# Shaping a minibinder for alkyl hydroperoxide reductase

How does a small protein grip a surface built largely from loops? This site on alkyl hydroperoxide reductase, from a Gammaproteobacteria bacterium, mixes greasy side chains, charged groups and exposed backbone. A binder must cover the nonpolar parts while replacing the hydrogen bonds that any buried polar group would otherwise make with water.

Target sequence: MASNTLLRGTEFMNTRVIFGFIASVVCATVAQAEGRLKALEKPIPAPALHLTDLEDRLWRTEDLKGQPTIVNFWATWCVPCRQEIPSMENAYQALKGEGIQMLAISVAEEADAVERFEVDYPMSFPVLPDPEGTAGQHWPVRGLPTTFVVNAEGMIVYSVVGPREWDDAELLAQIRELKP

Starting minibinder, 64 residues: MEKLYNATVYLRNPGEEEIRQYEFEGLTEEEVEELKEEAESADRYRIFVYDEDDDPDNVKLYFK

Co-folded model of the target and the binder:
Amino acid sequence: MASNTLLRGTEFMNTRVIFGFIASVVCATVAQAEGRLKALEKPIPAPALHLTDLEDRLWRTEDLKGQPTIVNFWATWCVPCRQEIPSMENAYQALKGEGIQMLAISVAEEADAVERFEVDYPMSFPVLPDPEGTAGQHWPVRGLPTTFVVNAEGMIVYSVVGPREWDDAELLAQIRELKP
Amino acid sequence: MEKLYNATVYLRNPGEEEIRQYEFEGLTEEEVEELKEEAESADRYRIFVYDEDDDPDNVKLYFK
């Protein structure tokens, strides 16, 4: 294969280096302000899940049945992911007594890296390191953060790319409507 | 005729603190392989590759 010196790793911002591609600088799509979640046209069965959280609880796909679950995919280095953590914490505190679950899956990161991050960014909801990228490869994550809302039947009904104000009353109302 | 892909790339170049993000549309399979090869120069990368038709079963993650 001929070397493509125009794609040198140290120059990834050079769109001419990847000529023949359309490349743009995109921050994770900022949810255009607060707003309602858009329902998927067809609900999708929740993909495979088999991860242990930082409190040593095992989470499997079947654990997503019986209650609505917010499943967030993030990483410690992801700026918009970090920006939404406070509103996720507020949402969790509002929802945790109502039979609604929240999981935060750290994409391709080891537990120790996530634990170090939590010293500065405490999270009360379950956090699941995914060092082998197994959930990240099965769930249709196209960028970070991505949040899926799973209903009590284990079906993804909302797929959200980019950060949100998760403690927004309208968003919480949509999630609460999913309770059995 | 030829299957096409989209990709979201997060990477940190050597000597940089900032994570850079790129989006690519309409990549051929060969172009996806070129993108993965060029990303190996970075200190870290996460590449999400997905079907142009948004098929949920065709999302792949490559990382370092």
């Amino acid at each position: 294969m001929a070397s493509n010196t125009l794609l040198r790793g140290t120059e990834f911002m050079n769109t001419r280096v990847i000529f023949g591609f359309i490349a743009s600088v995109v921050c994770a799509t900022v949810a255009q302000a607060e707003g309602r979640l858009k329902a998927l046209e067809k609900p999708i069965p929740a993909p495979a899940l088999h991860l242990t959280d930082l409190e040593d609880r095992l989470w499997r796909t079947e654990d997503l049945k019986g209650q609505p679950t917010i499943v967030n995919f993030w990483a410690t280095w992801c700026v918009p992911c970090r920006q939404e953590i406070p509103s996720m914490e507020n949402a969790y505190q509002a929802l945790k007594g109502e039979g609604i679950q929240m999981l935060a899956i750290s994409v391709a990161e080891e537990a120790d890296a996530v634990e170090r991050f939590e010293v500065d960014y405490p999270m009360s909801f379950p956090v699941l390191p995914d060092p082998e990228g197994t959930a990240g490869q099965h769930w249709p994550v196209r960028g970070l953060p991505t949040t899926f809302v799973v209903n009590a039947e284990g079906m993804i009904v909302y797929s959200v790319v980019g950060p949100r104000e998760w403690d927004d009353a309208e968003l919480l109302a949509q999630i609460r409507e999913l309770k059995p | 005729m030829e299957k096409l892909y989209n990709a979201t790339v997060y990477l940190r170049n050597p000597g940089e603190e900032e994570i850079r993000q790129y989006e690519f549309e309409g990549l051929t399979e060969e172009e996806v392989e070129e993108l993965k090869e060029e990303a190996e120069s970075a200190d870290r990368y996460r590449i999400f590759v997905y079907d142009e038709d948004d098929d949920p079963d065709n999302v792949k993650l490559y990382f370092k």

All structures here are computed, and effects on binding are judged from those models rather than measured. Each mutant is built from and compared with the current lead, which is at first the starting design.

## 1. Tyr50 to Met

Binder Tyr50, on the third strand, rests against target Arg142. What is the verdict on swapping it for Met?

Result: Detrimental, by prediction, so the swap is dropped. Met50 reaches target Pro140 as well as Arg142, and binder Tyr22 picks up target Thr10. The extra contacts evidently do not compensate, perhaps because a flexible chain cannot offer arginine the flat face that a ring does.

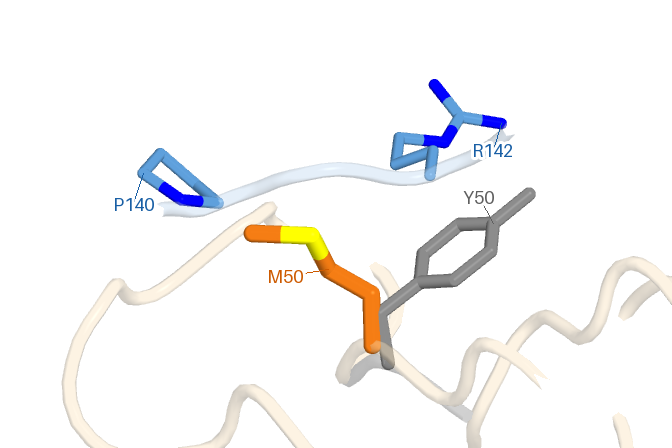
Tyr50 to Met beside target Pro140 and Arg142, with the old side chain gray, the new one orange and target residues blue. In every panel, a dashed line is a polar contact in that particular model; the discussion ignores those that don't recur across predictions.

## 2. Tyr50 to Trp

Does replacing the same tyrosine, still against target Arg142, with Trp help or hurt?

Result: It helps predicted binding, and this mutant becomes the current lead. Trp50 keeps the Arg142 contact, while the binder shifts and its Asp54 stops packing against that arginine. The broader, electron-rich indole plausibly makes a better partner for a positively charged side chain.

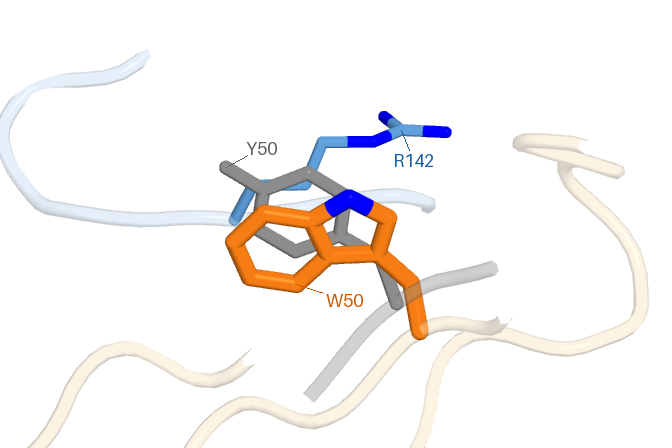
Tyr50 to Trp beside target Arg142.

## 3. Tyr22 to Arg and Glu38 to Ser

In the current lead, binder Tyr22 on the second strand touches target Gly9 and Glu11. Binder Glu38, in the helix, lies against target Asn4, Thr5 and Leu6, hydrogen bonding to the backbone of the last two. Do Arg22 and Ser38 together leave affinity intact?

Result: No, predicted affinity drops sharply, and neither swap is kept. The binder repositions, Arg22 meets target Phe12, and Ser38 has no lasting contact. Serine may be too short to replace the glutamate's hydrogen bonds, but losing the tyrosine ring could matter as much.

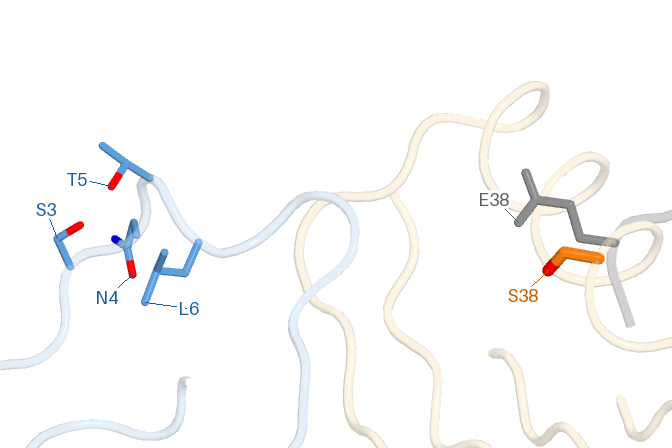
Glu38 to Ser beside target Ser3, Asn4, Thr5 and Leu6.

## 4. Trp50 to Glu

Binder Trp50 lies against target Arg142. Does swapping it for Glu weaken binding?

Result: Yes, by a large margin in the model, so Trp stays. Glu50 forms a salt bridge with Arg142, but the pose changes and binder Glu31 loses its salt bridge to target Arg8. Taken with the Met mutant, this suggests that aromatic surface is worth more here than an opposite charge, which is costly to strip of water.

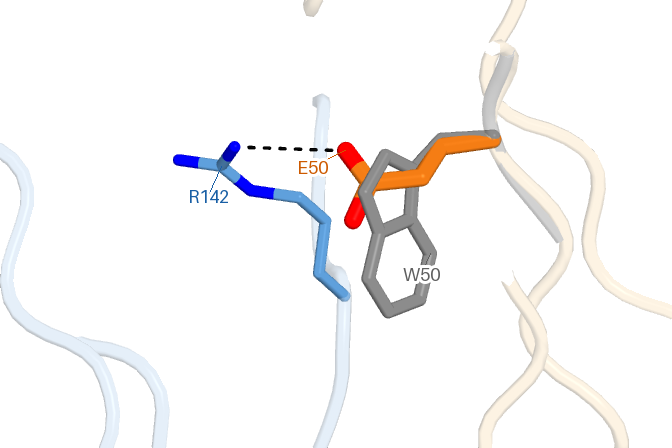
Trp50 to Glu beside target Arg142, with the old binder overlaid on the new pose.

## 5. Leu11 to Phe and Leu27 to Asn

Binder Leu11, on the first strand, contacts target Leu6, while Leu27, on the second, only grazes target Thr5 and Arg8. Is the combination of Phe11 and Asn27 affinity-enhancing, affinity-reducing or affinity-neutral?

Result: Affinity-reducing, as computed, and both swaps are discarded. In a shifted pose, Phe11 meets target Met13 and Asn27 hydrogen bonds to target Arg16. These new partners may be poorer than the old ones, though neither swap can be blamed alone.

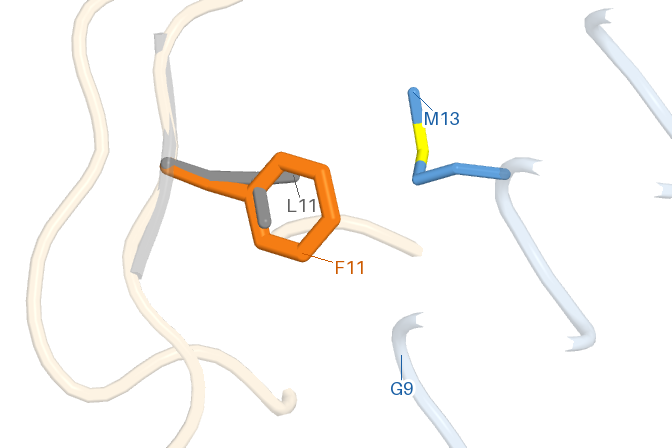
Leu11 to Phe beside target Gly9 and Met13, with the old binder overlaid on the new pose.

## 6. Gln21 to His

Binder Gln21, on the second strand, leans on target Phe12 and shares a backbone hydrogen bond with it. What would you expect from His here?

Result: Expect roughly unchanged binding, so Gln stays. His21 has no persistent contact, and as the pose moves, binder Glu31 parts from target Arg8. Binder Tyr22 and Phe24 both gain target Leu7, which may offset the losses.

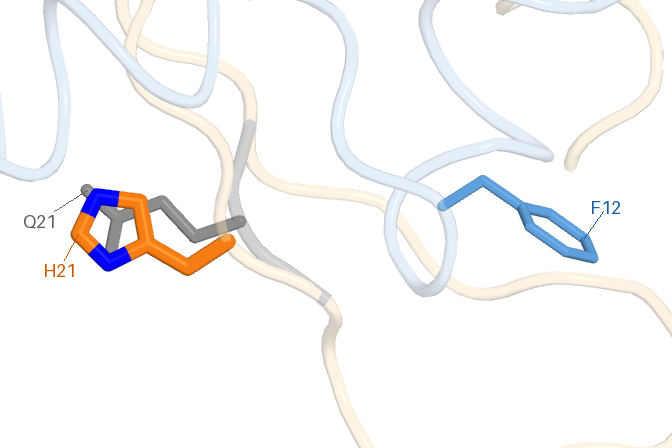
Gln21 to His beside target Phe12.

## 7. Arg46 to Phe

Binder Arg46, on the third strand, lies against target Trp77 and Ala108 and hydrogen bonds to the Ala108 backbone. What is the verdict on Phe?

Result: Neutral in the prediction, and the swap is not adopted. Phe46 touches both residues without making the hydrogen bond. That bond appears dispensable when a nonpolar side chain covers the same patch.

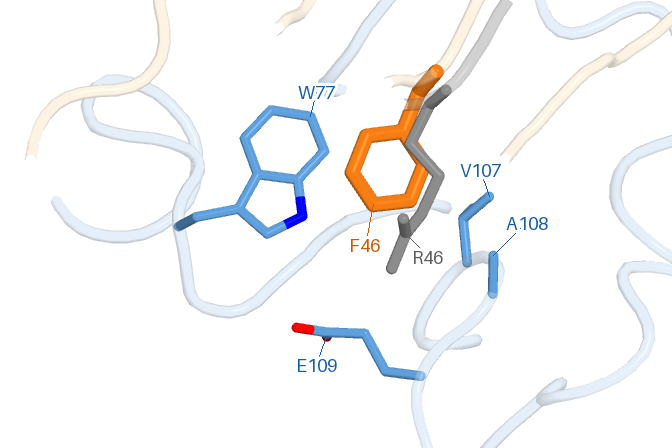
Arg46 to Phe beside target Trp77, Val107, Ala108 and Glu109.

## 8. Glu18 to Ala

Binder Glu18 sits in a loop, just brushing target Met13 and Asn14. Does trimming it to Ala help or hurt?

Result: Neither, according to the model, and the current lead stands. Ala18 has no regular partner on the target, so the glutamate's glancing contacts probably contribute little.

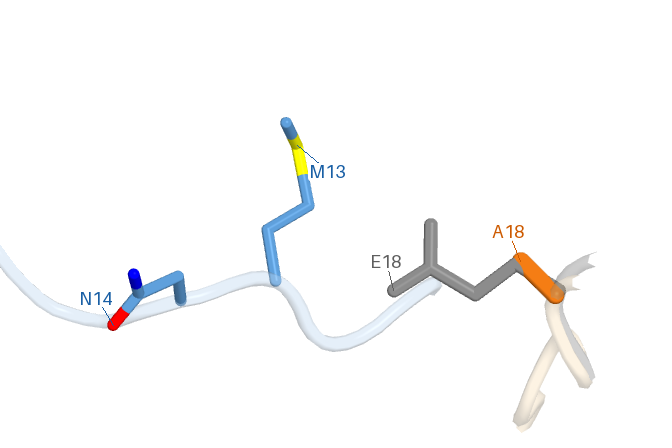
Glu18 to Ala beside target Met13 and Asn14.

## 9. Ile19 to Phe

Next along that loop, binder Ile19 presses on target Trp77. Does Phe leave affinity intact?

Result: Predicted affinity actually increases, and Phe19 joins Trp50 in the current lead. Its partner is still Trp77, so the gain likely reflects a better fit, with an aromatic ring meeting the indole more extensively than a branched chain can.

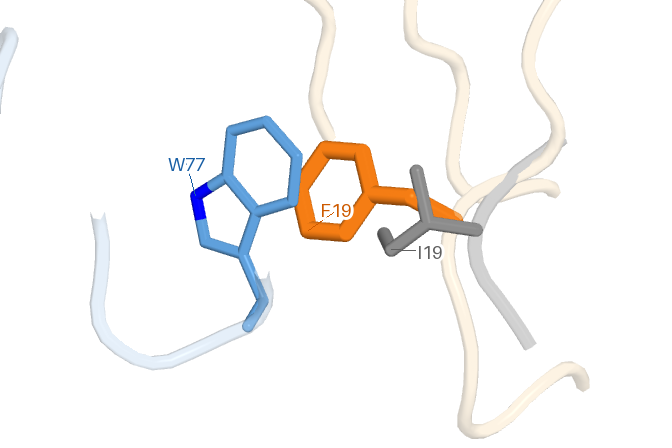
Ile19 to Phe beside target Trp77.

## 10. Arg46 to Val and Leu61 to Phe

Binder Arg46 still contacts target Trp77 and Ala108. Binder Leu61, on the fourth strand, touches target Gly136 and Gln137, with a backbone hydrogen bond to the latter. Do Val46 and Phe61 together weaken binding?

Result: No, they strengthen it in the model, and both are carried forward. Val46 keeps only Trp77. Phe61 lacks the backbone bond but extends its reach to target Val107 and Gly133. With the pose adjusted, binder Arg44 takes over hydrogen bonding to the Ala108 backbone, and binder Tyr10 packs against target Leu144. Glycines leave room for a ring to lie close to the backbone, which may suit Phe61, but the credit belongs to the pair.

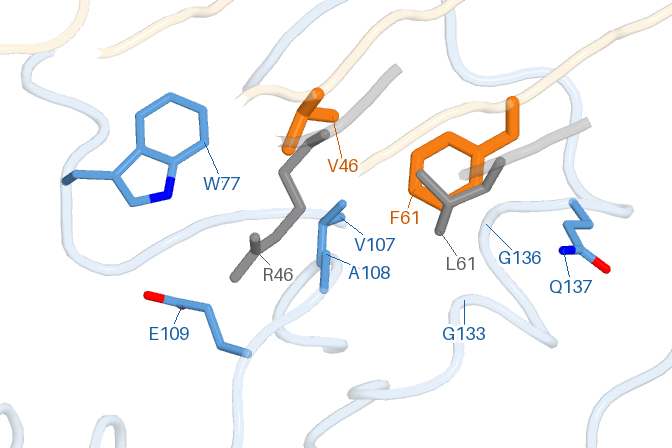
Leu61 to Phe and Arg46 to Val beside target Trp77, Val107, Ala108, Gly133, Gly136 and Gln137.

## 11. Phe61 to Tyr

Binder Phe61 now covers target Val107, Gly133, Gly136 and Gln137. How would you categorise a swap to Tyr?

Result: Affinity-neutral by prediction, so Phe remains. Tyr61 covers the same residues, while binder Val46 trades target Trp77 for Val107. The shared ring seems to do the work, with the hydroxyl merely tolerated.

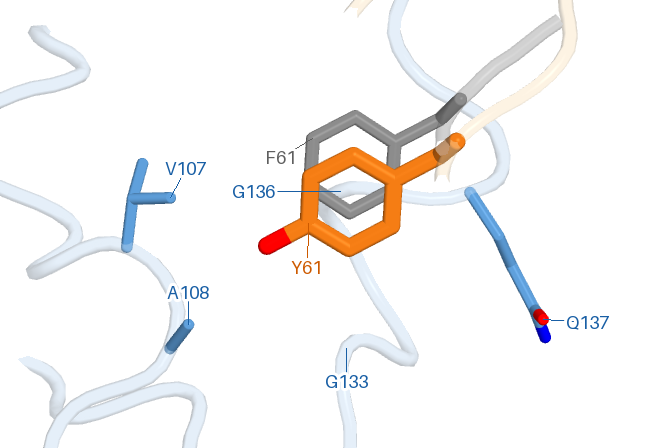
Phe61 to Tyr beside target Val107, Ala108, Gly133, Gly136 and Gln137.

## 12. Leu4 to Glu and Phe61 to Gln

Binder Leu4 lies in a loop with no consistent target contact, and Phe61 spans the patch around target Val107 and Gly136. What would you expect from Glu4 with Gln61?

Result: Expect weaker binding; the pair is set aside. The pose shifts, Glu4 also finds no partner, and Gln61 retains Gly136 and Gln137 but loses Val107 and Gly133. Reduced nonpolar coverage is the likelier cause, although an indirect effect of Glu4 cannot be excluded.

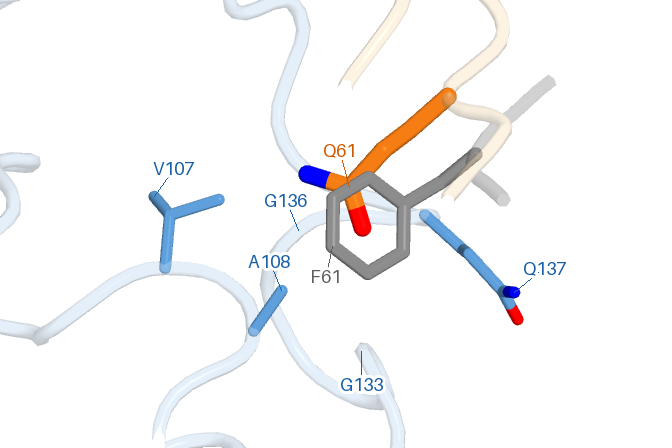
Phe61 to Gln beside target Val107, Ala108, Gly133, Gly136 and Gln137.

## 13. Phe24 to Leu

Binder Phe24, on the second strand, has no stable hold on the target in the current lead. What is the verdict on Leu?

Result: Neutral, as modelled, and Phe is retained. The pose moves and Leu24 skims target Leu6 and Leu7, apparently too lightly to matter.

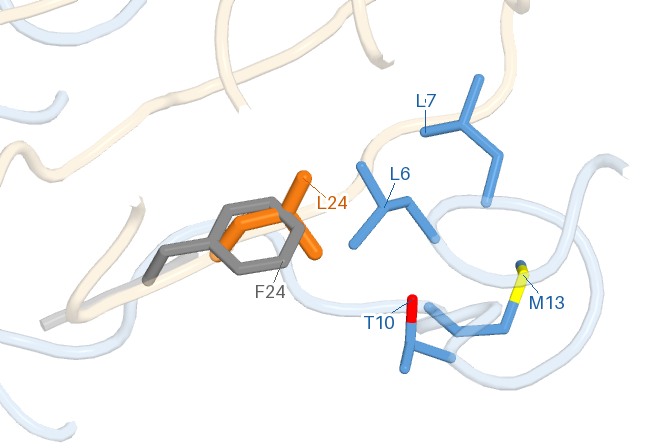
Phe24 to Leu beside target Leu6, Leu7, Thr10 and Met13.

## 14. Gly26 to Ala and Phe61 to Trp

Binder Gly26, on the second strand, makes no sustained contact, while Phe61 sits on target Val107, Gly133, Gly136 and Gln137. Do Ala26 and Trp61 together help or hurt?

Result: They hurt predicted binding, and neither is kept. Ala26 stays out of contact. In an altered pose, Trp61 holds Val107 and Gly136, adds target Phe73 and Val141, and hydrogen bonds to the Gly136 backbone, but gives up Gly133 and Gln137. The indole may be too bulky to sit as Phe does, though replacing the flexible glycine could also contribute.

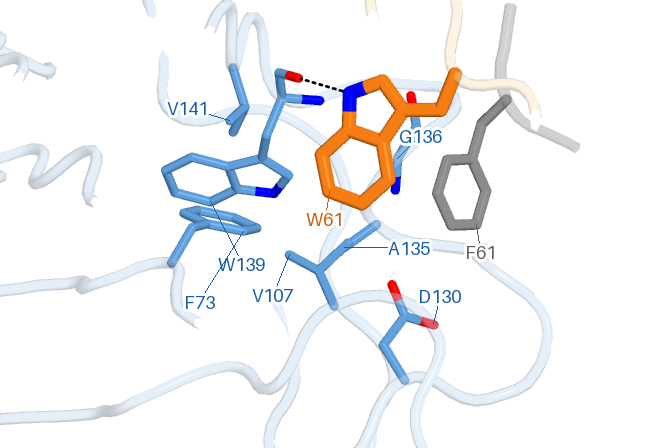
Phe61 to Trp among target Phe73, Val107, Asp130, Ala135, Gly136, Trp139 and Val141.

## 15. Gly26 to Leu and Glu38 to Gln

Binder Gly26 has no fixed partner, and Glu38 in the helix now rests on target Phe12. Do Leu26 and Gln38 leave affinity intact?

Result: Yes, predicted affinity is intact, and the current lead is unchanged. The pose shifts, Leu26 gains no steady contact, and Gln38 moves to target Leu6. Unless the swaps cancel out, neither the glycine nor the glutamate's charge seems essential.

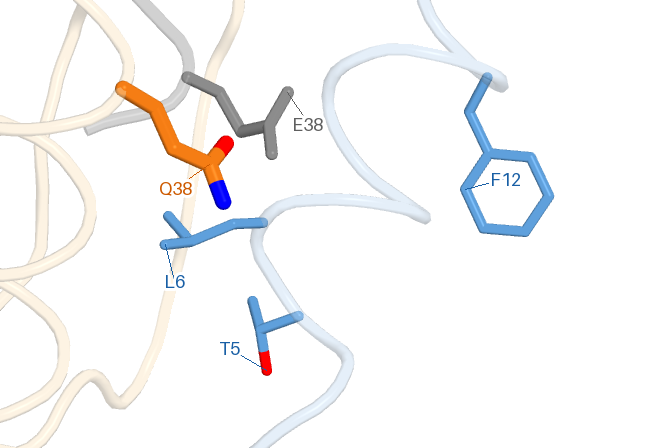
Glu38 to Gln beside target Thr5, Leu6 and Phe12.

## What does this target want from a binder?

The best design is mutant 10, carrying Ile19 to Phe, Arg46 to Val, Tyr50 to Trp and Leu61 to Phe. It is predicted to bind far better than the starting design, with a confidently modelled interface.

Final sequence: MEKLYNATVYLRNPGEEEFRQYEFEGLTEEEVEELKEEAESADRYVIFVWDEDDDPDNVKFYFK

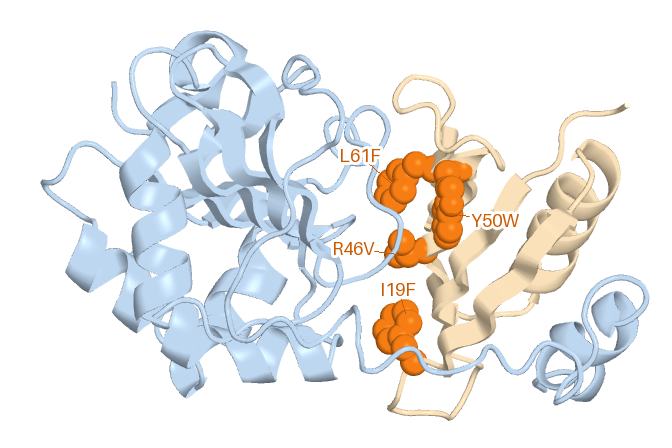
The whole final complex, with the target pale blue, the binder pale orange and side chains that differ from the start as orange spheres.

The predictions favor aromatic rings fitted to their patches: Trp at binder position 50 against target Arg142, Phe at 19 against target Trp77, and Phe or Tyr at 61 over target Val107 and the glycine-bearing loop. Position 46 accepts a nonpolar side chain beside Trp77.

Unchanged binder residues supply the rest, though no swap tests them. Tyr10 and Phe48 pack on target Gly143 and Leu144, Pro56 and Val59 meet target Pro140, and Phe63 covers target Ala108 and Pro131 to Gly133. Thr8, Tyr10 and Arg44 hydrogen bond to the backbone of target Arg142, Leu144 and Ala108 respectively, while Asp54 forms a salt bridge with Arg142.

The models argue against Met or especially Glu at binder position 50 and, less certainly, against Gln or Trp at 61. Contacts with the target's N-terminal stretch change from pose to pose, and no swap facing it improves predicted binding, so it looks a less dependable anchor than Trp77, Arg142 and the loops around them.